The target is an antibiotic biosynthesis monooxygenase from Bacteroidota.

Target sequence: MNKKEIYVYAKWQVKVGKLNDVLQIMKEASQKSAEEKGNLFYKIHQSKTDENTLILFEGYENESAVESHRNSEHYKTLVLEQVLPLLENREVIVMNSLF

Starting minibinder sequence: SFAEQARKIYELFAKYGSDEQRSLGEIVLRFAEQAEEQDPAELQEIIEFARRKALRARRRAQQ

Here is the predicted structure of the unmutated complex.
């Protein structure tokens, strides 16, 4: 049975003056996310035209790996507890791999 | 609805929460009001996370 990879796009708009705080937190969160068994990659990018806009691109082996990520201690303590209050907005798109 | 759940959480944080918890309440309400731009399963998890924190804040304030 072939596993179906799941990709996640997230666009974070960081509150003015909070970018360095978010980046500091995300150094640990991204490292721990990339070390998860079912993670394929976890990359964070900065918009070249708006320094407070971050784009996350994540890859997972399957839906179970995505759920494991969202239940992880580092996701809950770093992303939910510490990063979310520093955001102005975010958008998330969960994607199937097509080709 | 996500918006109804998030609004109740927002009210709890406004009454009992720290400034950081009020910020969390504001963003969670915004996500719930813009649910079409969120993943529903993740939004439910975010709301449940925020709800537990809001109830803890109320419990501490009532000691």
């Amino acid at each position: 049975m072939n596993k179906k990879e799941i990709y996640v796009y997230a666009k974070w708009q960081v509150k003015v003056g909070k970018l360095n705080d978010v980046l500091q937190i995300m150094k640990e969160a991204s490292q721990k996310s990339a070390e998860e068994k079912g993670n394929l990659f976890y990359k964070i990018h900065q918009s070249k035209t708006d320094e407070n806009t971050l784009i996350l691109f994540e890859g997972y082996e399957n839906e179970s790996a995505v759920e494991s990520h969202r239940n992880s201690e580092h996701y809950k303590t770093l992303v939910l507890e510490q990063v979310l209050p520093l955001l102005e907005n975010r958008e998330v798109i969960v994607m199937n791999s097509l080709f | 609805s996500f918006a109804e759940q998030a609004r109740k959480i927002y009210e709890l944080f406004a009454k009992y929460g720290s400034d950081e918890q009020r910020s969390l309440g504001e963003i969670v309400l915004r996500f719930a009001e813009q649910a079409e731009e969120q993943d529903p399963a993740e939004l439910q998890e975010i709301i449940e996370f925020a709800r537990r924190k809001a109830l803890r804040a109320r419990r501490r304030a009532q000691q």

All structures and outcomes described here are computed predictions, and none has been measured.

## Step 1: E20F/I46N

What E20F/I46N does to predicted binding is weaken it greatly. In the starting binder, E20 on helix 2 rests against target P85, and I46 on helix 3 against target L80 and L84. The variant has no reliable bound pose. A polar asparagine probably suits the two leucines poorly, although its effect cannot be separated from that of E20F. The starting design is kept.

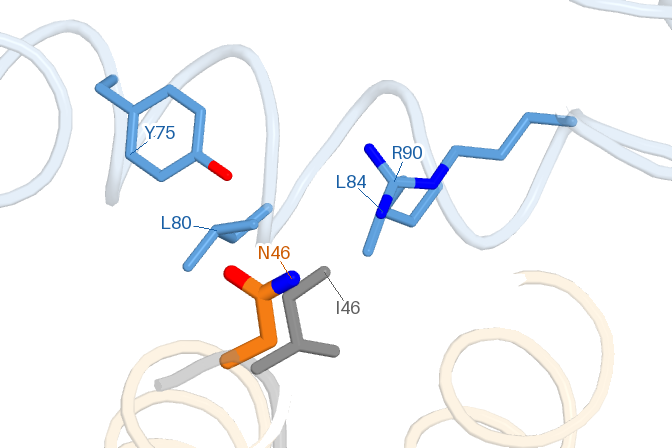
I46N, overlaid on the earlier pose, with the old side chain gray, the new one orange and target Y75, L80, L84 and R90 blue. Dashes in these pictures mark polar contacts in a single prediction; some don't hold up in repeat predictions, and the text doesn't count them.

## Step 2: I27A/Q38L

The I27A/Q38L variant is predicted to bind far less tightly than the starting design. Binder I27 on helix 2 lies against target L84 and E88, while binder Q38, in the following loop, hydrogen-bonds to target R90, including its backbone. The variant cannot be placed with confidence. Alanine offers less nonpolar surface and leucine has no hydrogen-bonding side chain, so either mutation could be responsible.

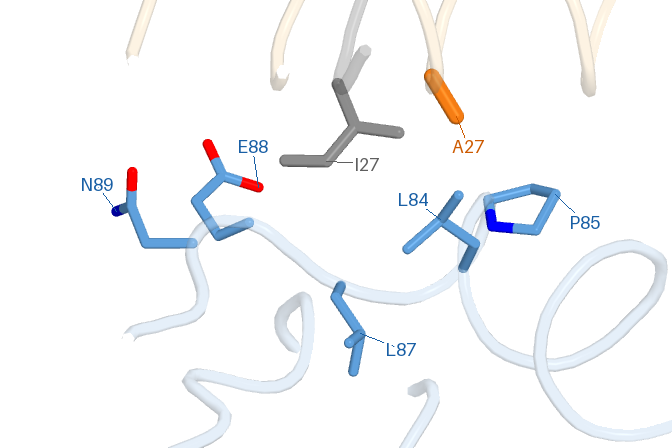
I27A beside target L84, L87, E88 and N89.

## Step 3: I27A/Q38E

Given I27A/Q38E, the variant is expected to fall far short of the starting design in binding, and its pose is uncertain. Glutamate keeps the size of binder Q38 and might seem suited to target R90, but it cannot donate a hydrogen bond to a backbone carbonyl. The recurrence of I27A also casts suspicion on lost packing against target L84, without isolating it.

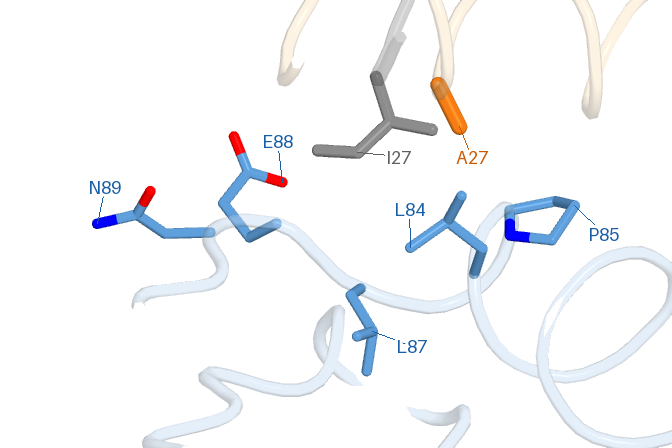
I27A with target L84, P85, L87, E88 and N89.

## Step 4: Q38W/I46V

The binder is modified through Q38W/I46V, and its predicted affinity falls sharply. No dependable complex emerges. Tryptophan may be unable to reproduce the bond from binder Q38 to the backbone of target R90, and valine, a carbon shorter than isoleucine, may reach target L80 less well.

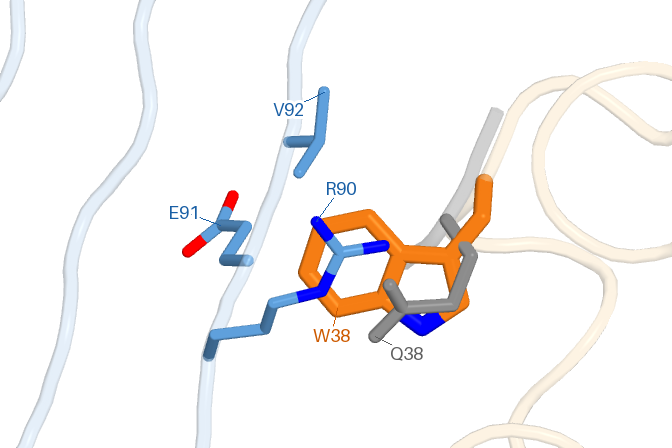
Q38W, overlaid on the earlier pose, near target R90, E91 and V92.

## Step 5: S23I/F31S

Variant S23I/F31S, modelled against the target, shows a large loss in affinity. On helix 2, binder S23 hydrogen-bonds to target K15 and touches P85, while binder F31 covers target L84, N89 and R90. The new contacts cannot be assigned reliably, but the pair removes both a hydrogen-bonding hydroxyl and a broad hydrophobic surface, and either loss could matter.

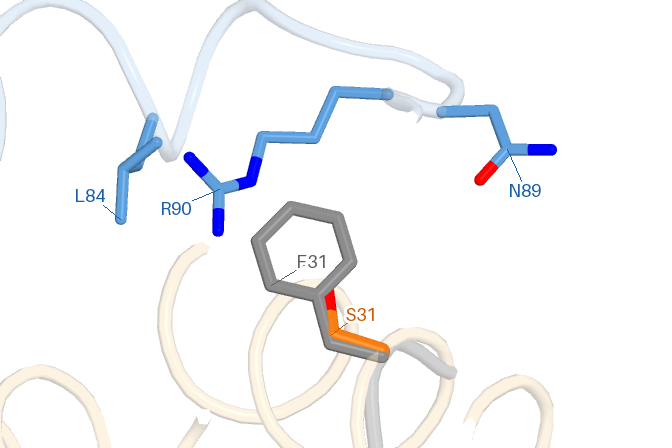
F31S, overlaid on the earlier pose, facing target L84, N89 and R90.

## Step 6: R30N/E42W

With R30N/E42W, predicted affinity is much diminished versus the starting design. Binder R30 forms a salt bridge with target E88 and hydrogen-bonds to its backbone. Binder E42 pairs with target R70 and R90 and hydrogen-bonds to Y75. The variant lacks a settled pose, plausibly because neutral side chains replace complementary charges on both helices.

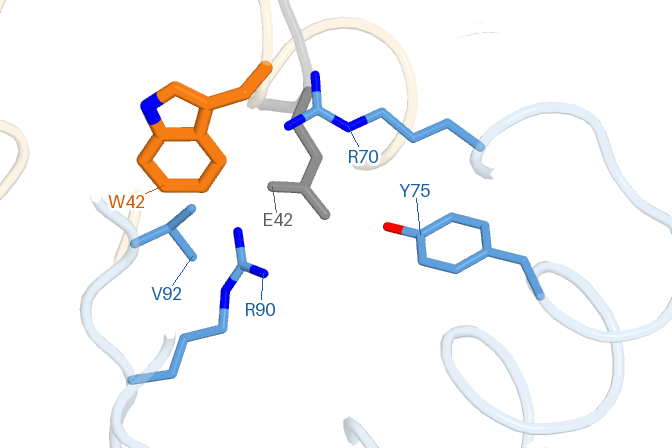
E42W, overlaid on the earlier pose, among target R70, Y75, R90 and V92.

## Step 7: E20D/F49Y

What E20D/F49Y does to modelled binding is weaken it severely, leaving no trustworthy pose. Both mutations are conservative. Aspartate shortens the binder side chain next to target P85, and tyrosine adds a hydroxyl to the helix 3 ring that lies against target L80 and E81. The original contacts do not explain so large a loss.

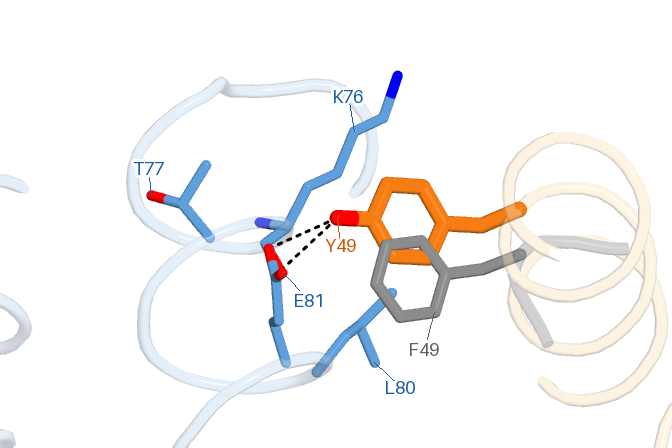
F49Y beside target K76, T77, L80 and E81.

## Step 8: I27M/Q38S

The I27M/Q38S variant is predicted to bind much less tightly than the starting design, and its placement is unresolved. Methionine keeps binder position 27 hydrophobic but gives up the branched shape that meets target L84. Serine keeps binder position 38 polar but may be too short to reach the backbone of target R90.

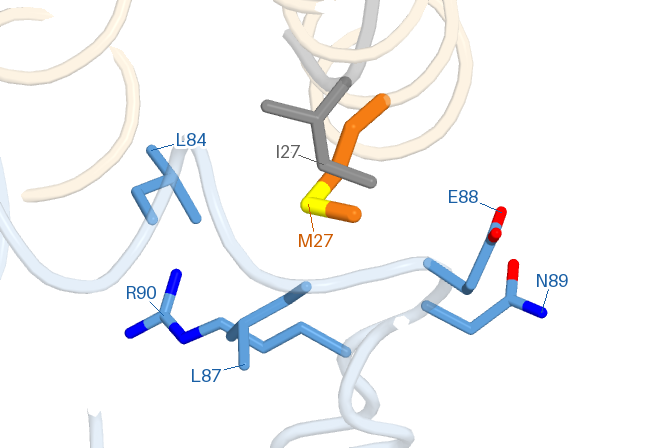
I27M with target L84, L87, E88, N89 and R90.

## Step 9: S23M/K53Y

Given S23M/K53Y, the variant is expected to fall well short of the starting design in binding. No reliable geometry is available. Methionine lacks the hydroxyl that binder S23 offers target K15, and tyrosine cannot replace the salt bridge between binder K53, on helix 3, and target E81. Both losses may contribute.

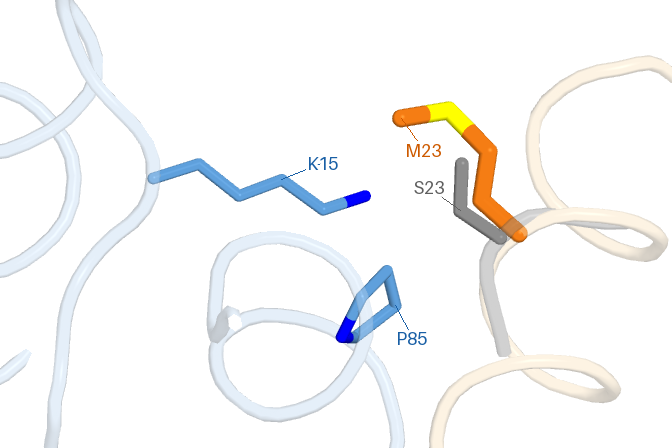
S23M, overlaid on the earlier pose, near target K15 and P85.

## Step 10: F31W/E42W

The binder is altered through F31W/E42W, and its computed affinity drops steeply, with no convincing pose. The larger ring at binder position 31 may crowd target L84, N89 and R90. E42W, as in step 6, removes the negative charge facing target R70 and R90. The starting design remains the best design so far.

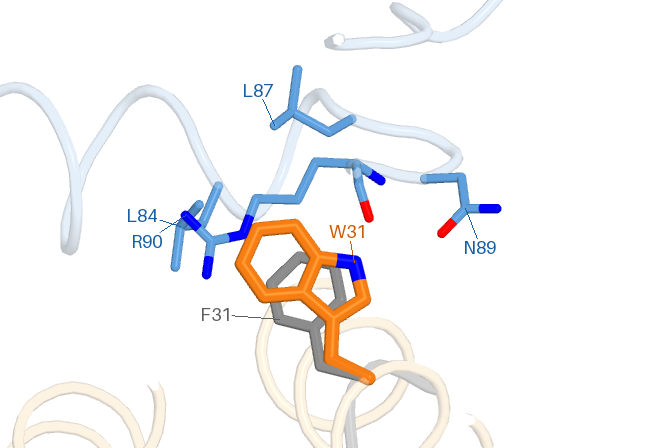
F31W, overlaid on the earlier pose, against target L84, L87, N89 and R90.

## Step 11: D19E/F31M

Variant D19E/F31M, modelled against the target, shows a large gain in affinity. Binder position 19 on helix 2 makes no persistent target contact with either side chain. Where binder F31 touches target L84, N89 and R90, M31 touches only R90. Binder I27 meanwhile exchanges its contact with target E88 for L87 and N89. Binder I46 loses target L84, and binder Q38 keeps only its bond to the backbone of target R90.

A slimmer, flexible hydrophobic side chain may let helix 2 settle better against the target, although a contribution from D19E cannot be excluded. Both mutations are carried forward.

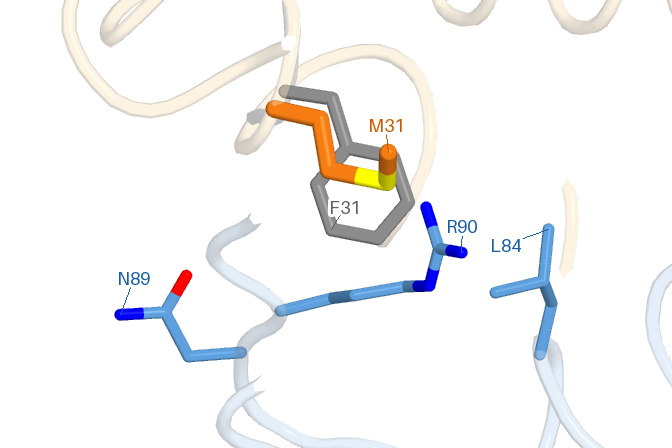
F31M beside target L84, N89 and R90.

## Step 12: L24V/K53L

With L24V/K53L, predicted affinity is greatly diminished versus the best design so far. Binder L24 on helix 2 contacts target L84, whereas V24 contacts P85 instead. Binder L53 loses both the packing and the salt bridge that lysine makes with target E81. Binder E20, R30 and Q38 gain contacts with target P85, N89 and the V92 backbone, respectively, but these apparently do not compensate. Neither mutation is kept.

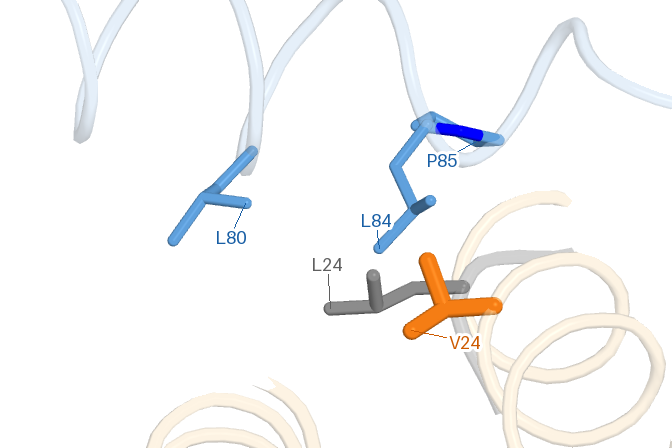
L24V near target L80, L84 and P85.

## Step 13: E37R/Q38L

What E37R/Q38L does to predicted binding is weaken it drastically. In the binder loop, E37 makes a backbone-to-backbone hydrogen bond with target V92 but holds its negative charge close to target E91. Arginine should remove that repulsion, yet the variant has no credible pose. Any benefit may be outweighed by losing the bond from binder Q38 to the backbone of target R90, consistent with the earlier Q38 variants.

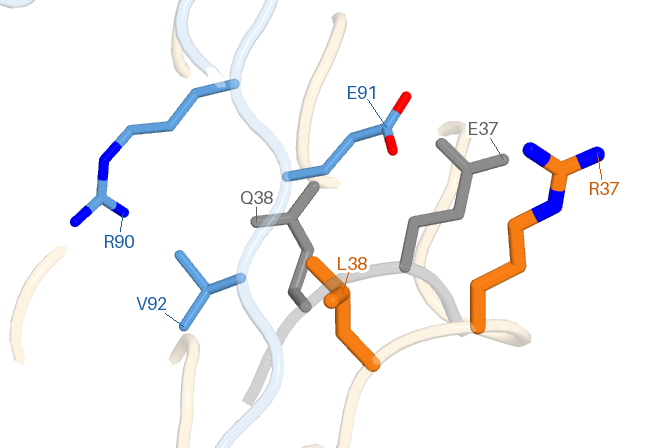
E37R/Q38L, overlaid on the earlier pose, along target R90, E91 and V92.

## Step 14: S23M/F49L

The S23M/F49L variant is predicted to bind far less tightly than the best design so far, and it cannot be positioned reliably. Methionine may be too large for the place binder S23 occupies beside target P85. Leucine at binder position 49 offers target L80 and E81 less surface than the phenyl ring does, which could add to the loss.

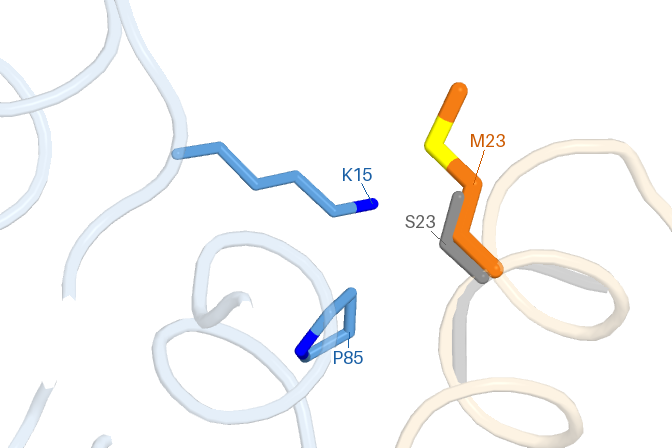
S23M, overlaid on the earlier pose, beside target K15 and P85.

## Step 15: E20T/E37Q

Given E20T/E37Q, the variant is expected to surpass the best design so far in binding. Binder E20 only grazes target P85 in that design, whereas T20 sits against it. Binder Q37 preserves the backbone bond to target V92 and rests on target E91 without a like charge. Binder R30 also gains contact with target N89. Relief of repulsion and closer packing on the proline are both plausible causes, and both mutations are carried forward.

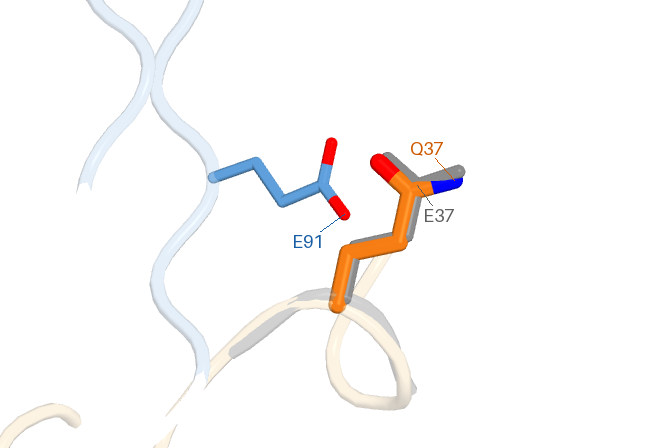
E37Q next to target E91.

## Step 16: S23P/I46Q

The binder is changed through S23P/I46Q, and its predicted affinity falls a long way, leaving the pose undefined. Proline removes the hydroxyl that binder S23 presents to target K15 and may distort helix 2. Glutamine at binder position 46, like asparagine in step 1, puts a polar amide where isoleucine meets target L80, probably a poor match.

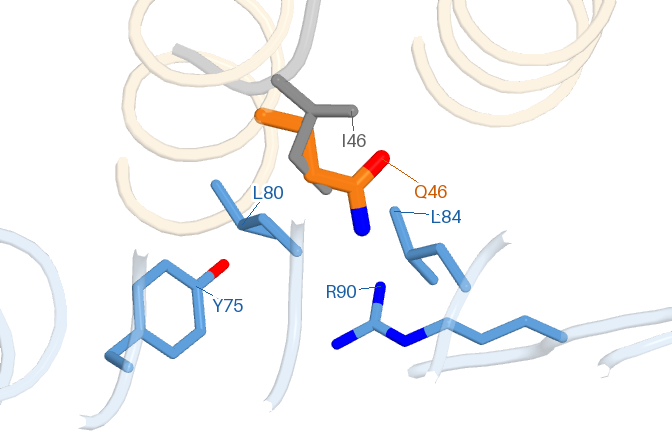
I46Q, overlaid on the earlier pose, among target Y75, L80, L84 and R90.

## Step 17: L24F/I46V

Variant L24F/I46V, modelled against the target, shows a loss in affinity. Binder F24 retains the contacts with target L84 and P85 and adds L80, but binder V46 only brushes target Y75 and L80. Elsewhere, binder E42 gains a salt bridge with target R70 and binder F49 reaches target K76, while binder R30 loses target N89. The added contacts may not make up for looser packing at position 46, and the pair is not kept.

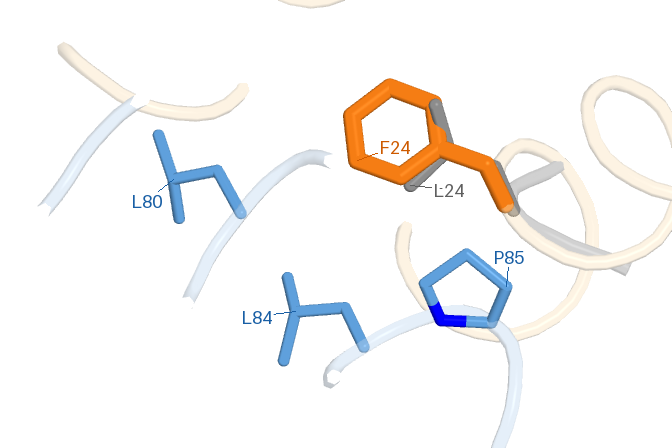
L24F against target L80, L84 and P85.

## Step 18: Q37E/E45D

With Q37E/E45D, computed affinity is strongly diminished versus the best design so far. Binder E37 still touches target E91 and bonds to the V92 backbone, but the like charges are neighbours again. On helix 3, binder E45 has a marginal contact with target R70, and D45 has no lasting one. Together with step 15, this points to repulsion from target E91, although neither step changes position 37 alone.

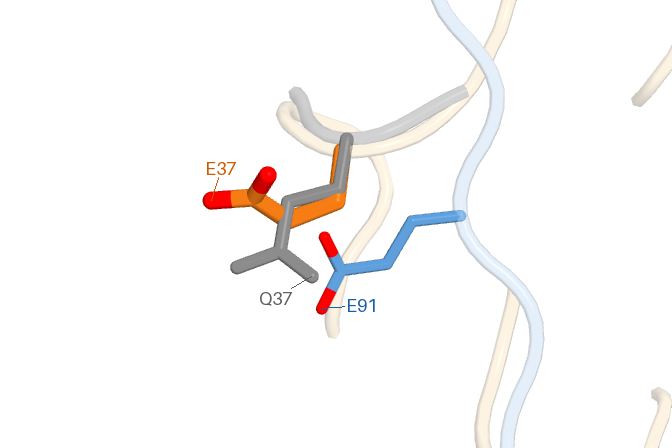
Q37E next to target E91.

## Step 19: I27Y/Q34H

What I27Y/Q34H does to predicted binding is weaken it greatly. Binder I27 nestles among target L84, L87 and N89, while binder Q34 in the loop only skims N89. Without a reliable pose the cause is uncertain, but tyrosine may be too bulky for the site that isoleucine fills. Neither mutation is kept.

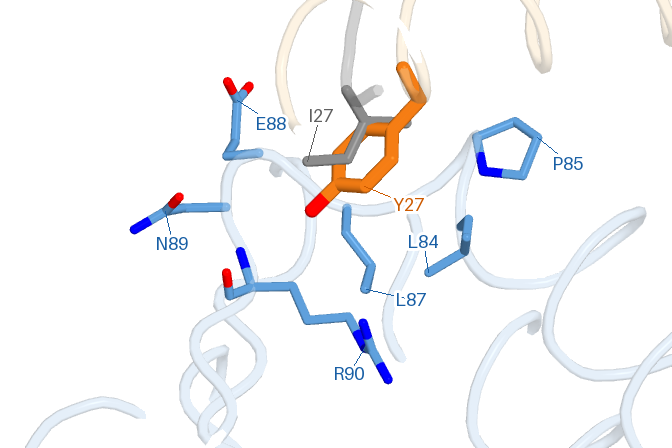
I27Y among target L84, L87, E88, N89 and R90.

## Final design and interface preferences

The best design overall is that of step 15. It carries D19E/E20T/F31M/E37Q and is predicted to bind far better than the starting design, with a confidently modelled interface.

Final sequence: SFAEQARKIYELFAKYGSETQRSLGEIVLRMAEQAEQQDPAELQEIIEFARRKALRARRRAQQ

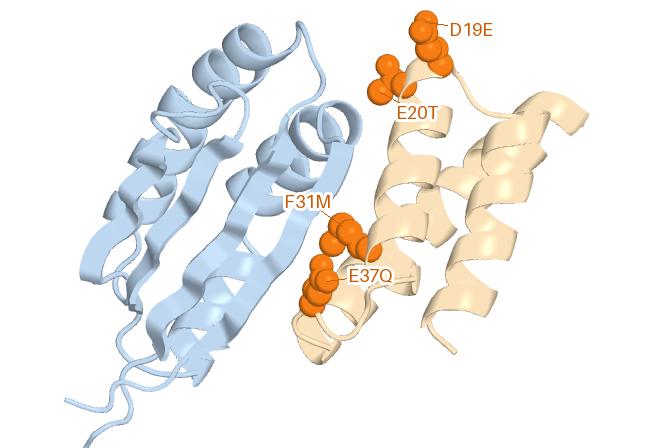
The final complex, with the target pale blue, the binder pale orange and the side chains that differ from the start as orange spheres.

The predictions favor closely fitted hydrophobic side chains at the centre of the interface: binder L24 on target L84 and P85, binder I27 among target L84, L87 and N89, and binder I46 and F49 on target L80. They also favor a flexible methionine at binder position 31 against target R90, and the small polar binder residues T20 and S23 beside target P85, with S23 bonding to target K15.

Around this centre, the favored design matches charges, with binder R30, D39, E42 and K53 pairing with target E88, R70, R90 and E81, respectively. In the binder loop, a neutral Q37 lies beside target E91 while its backbone bonds to target V92, and Q38 bonds to the backbone of target R90.

The predictions disfavor an acid at binder position 37, replacement of Q38, a polar or shorter residue at 46, a change of size or shape at 27, larger residues or proline at 23, and removal of the charges at 30, 42 and 53. Because every step changes two residues, these preferences are inferences from paired mutations.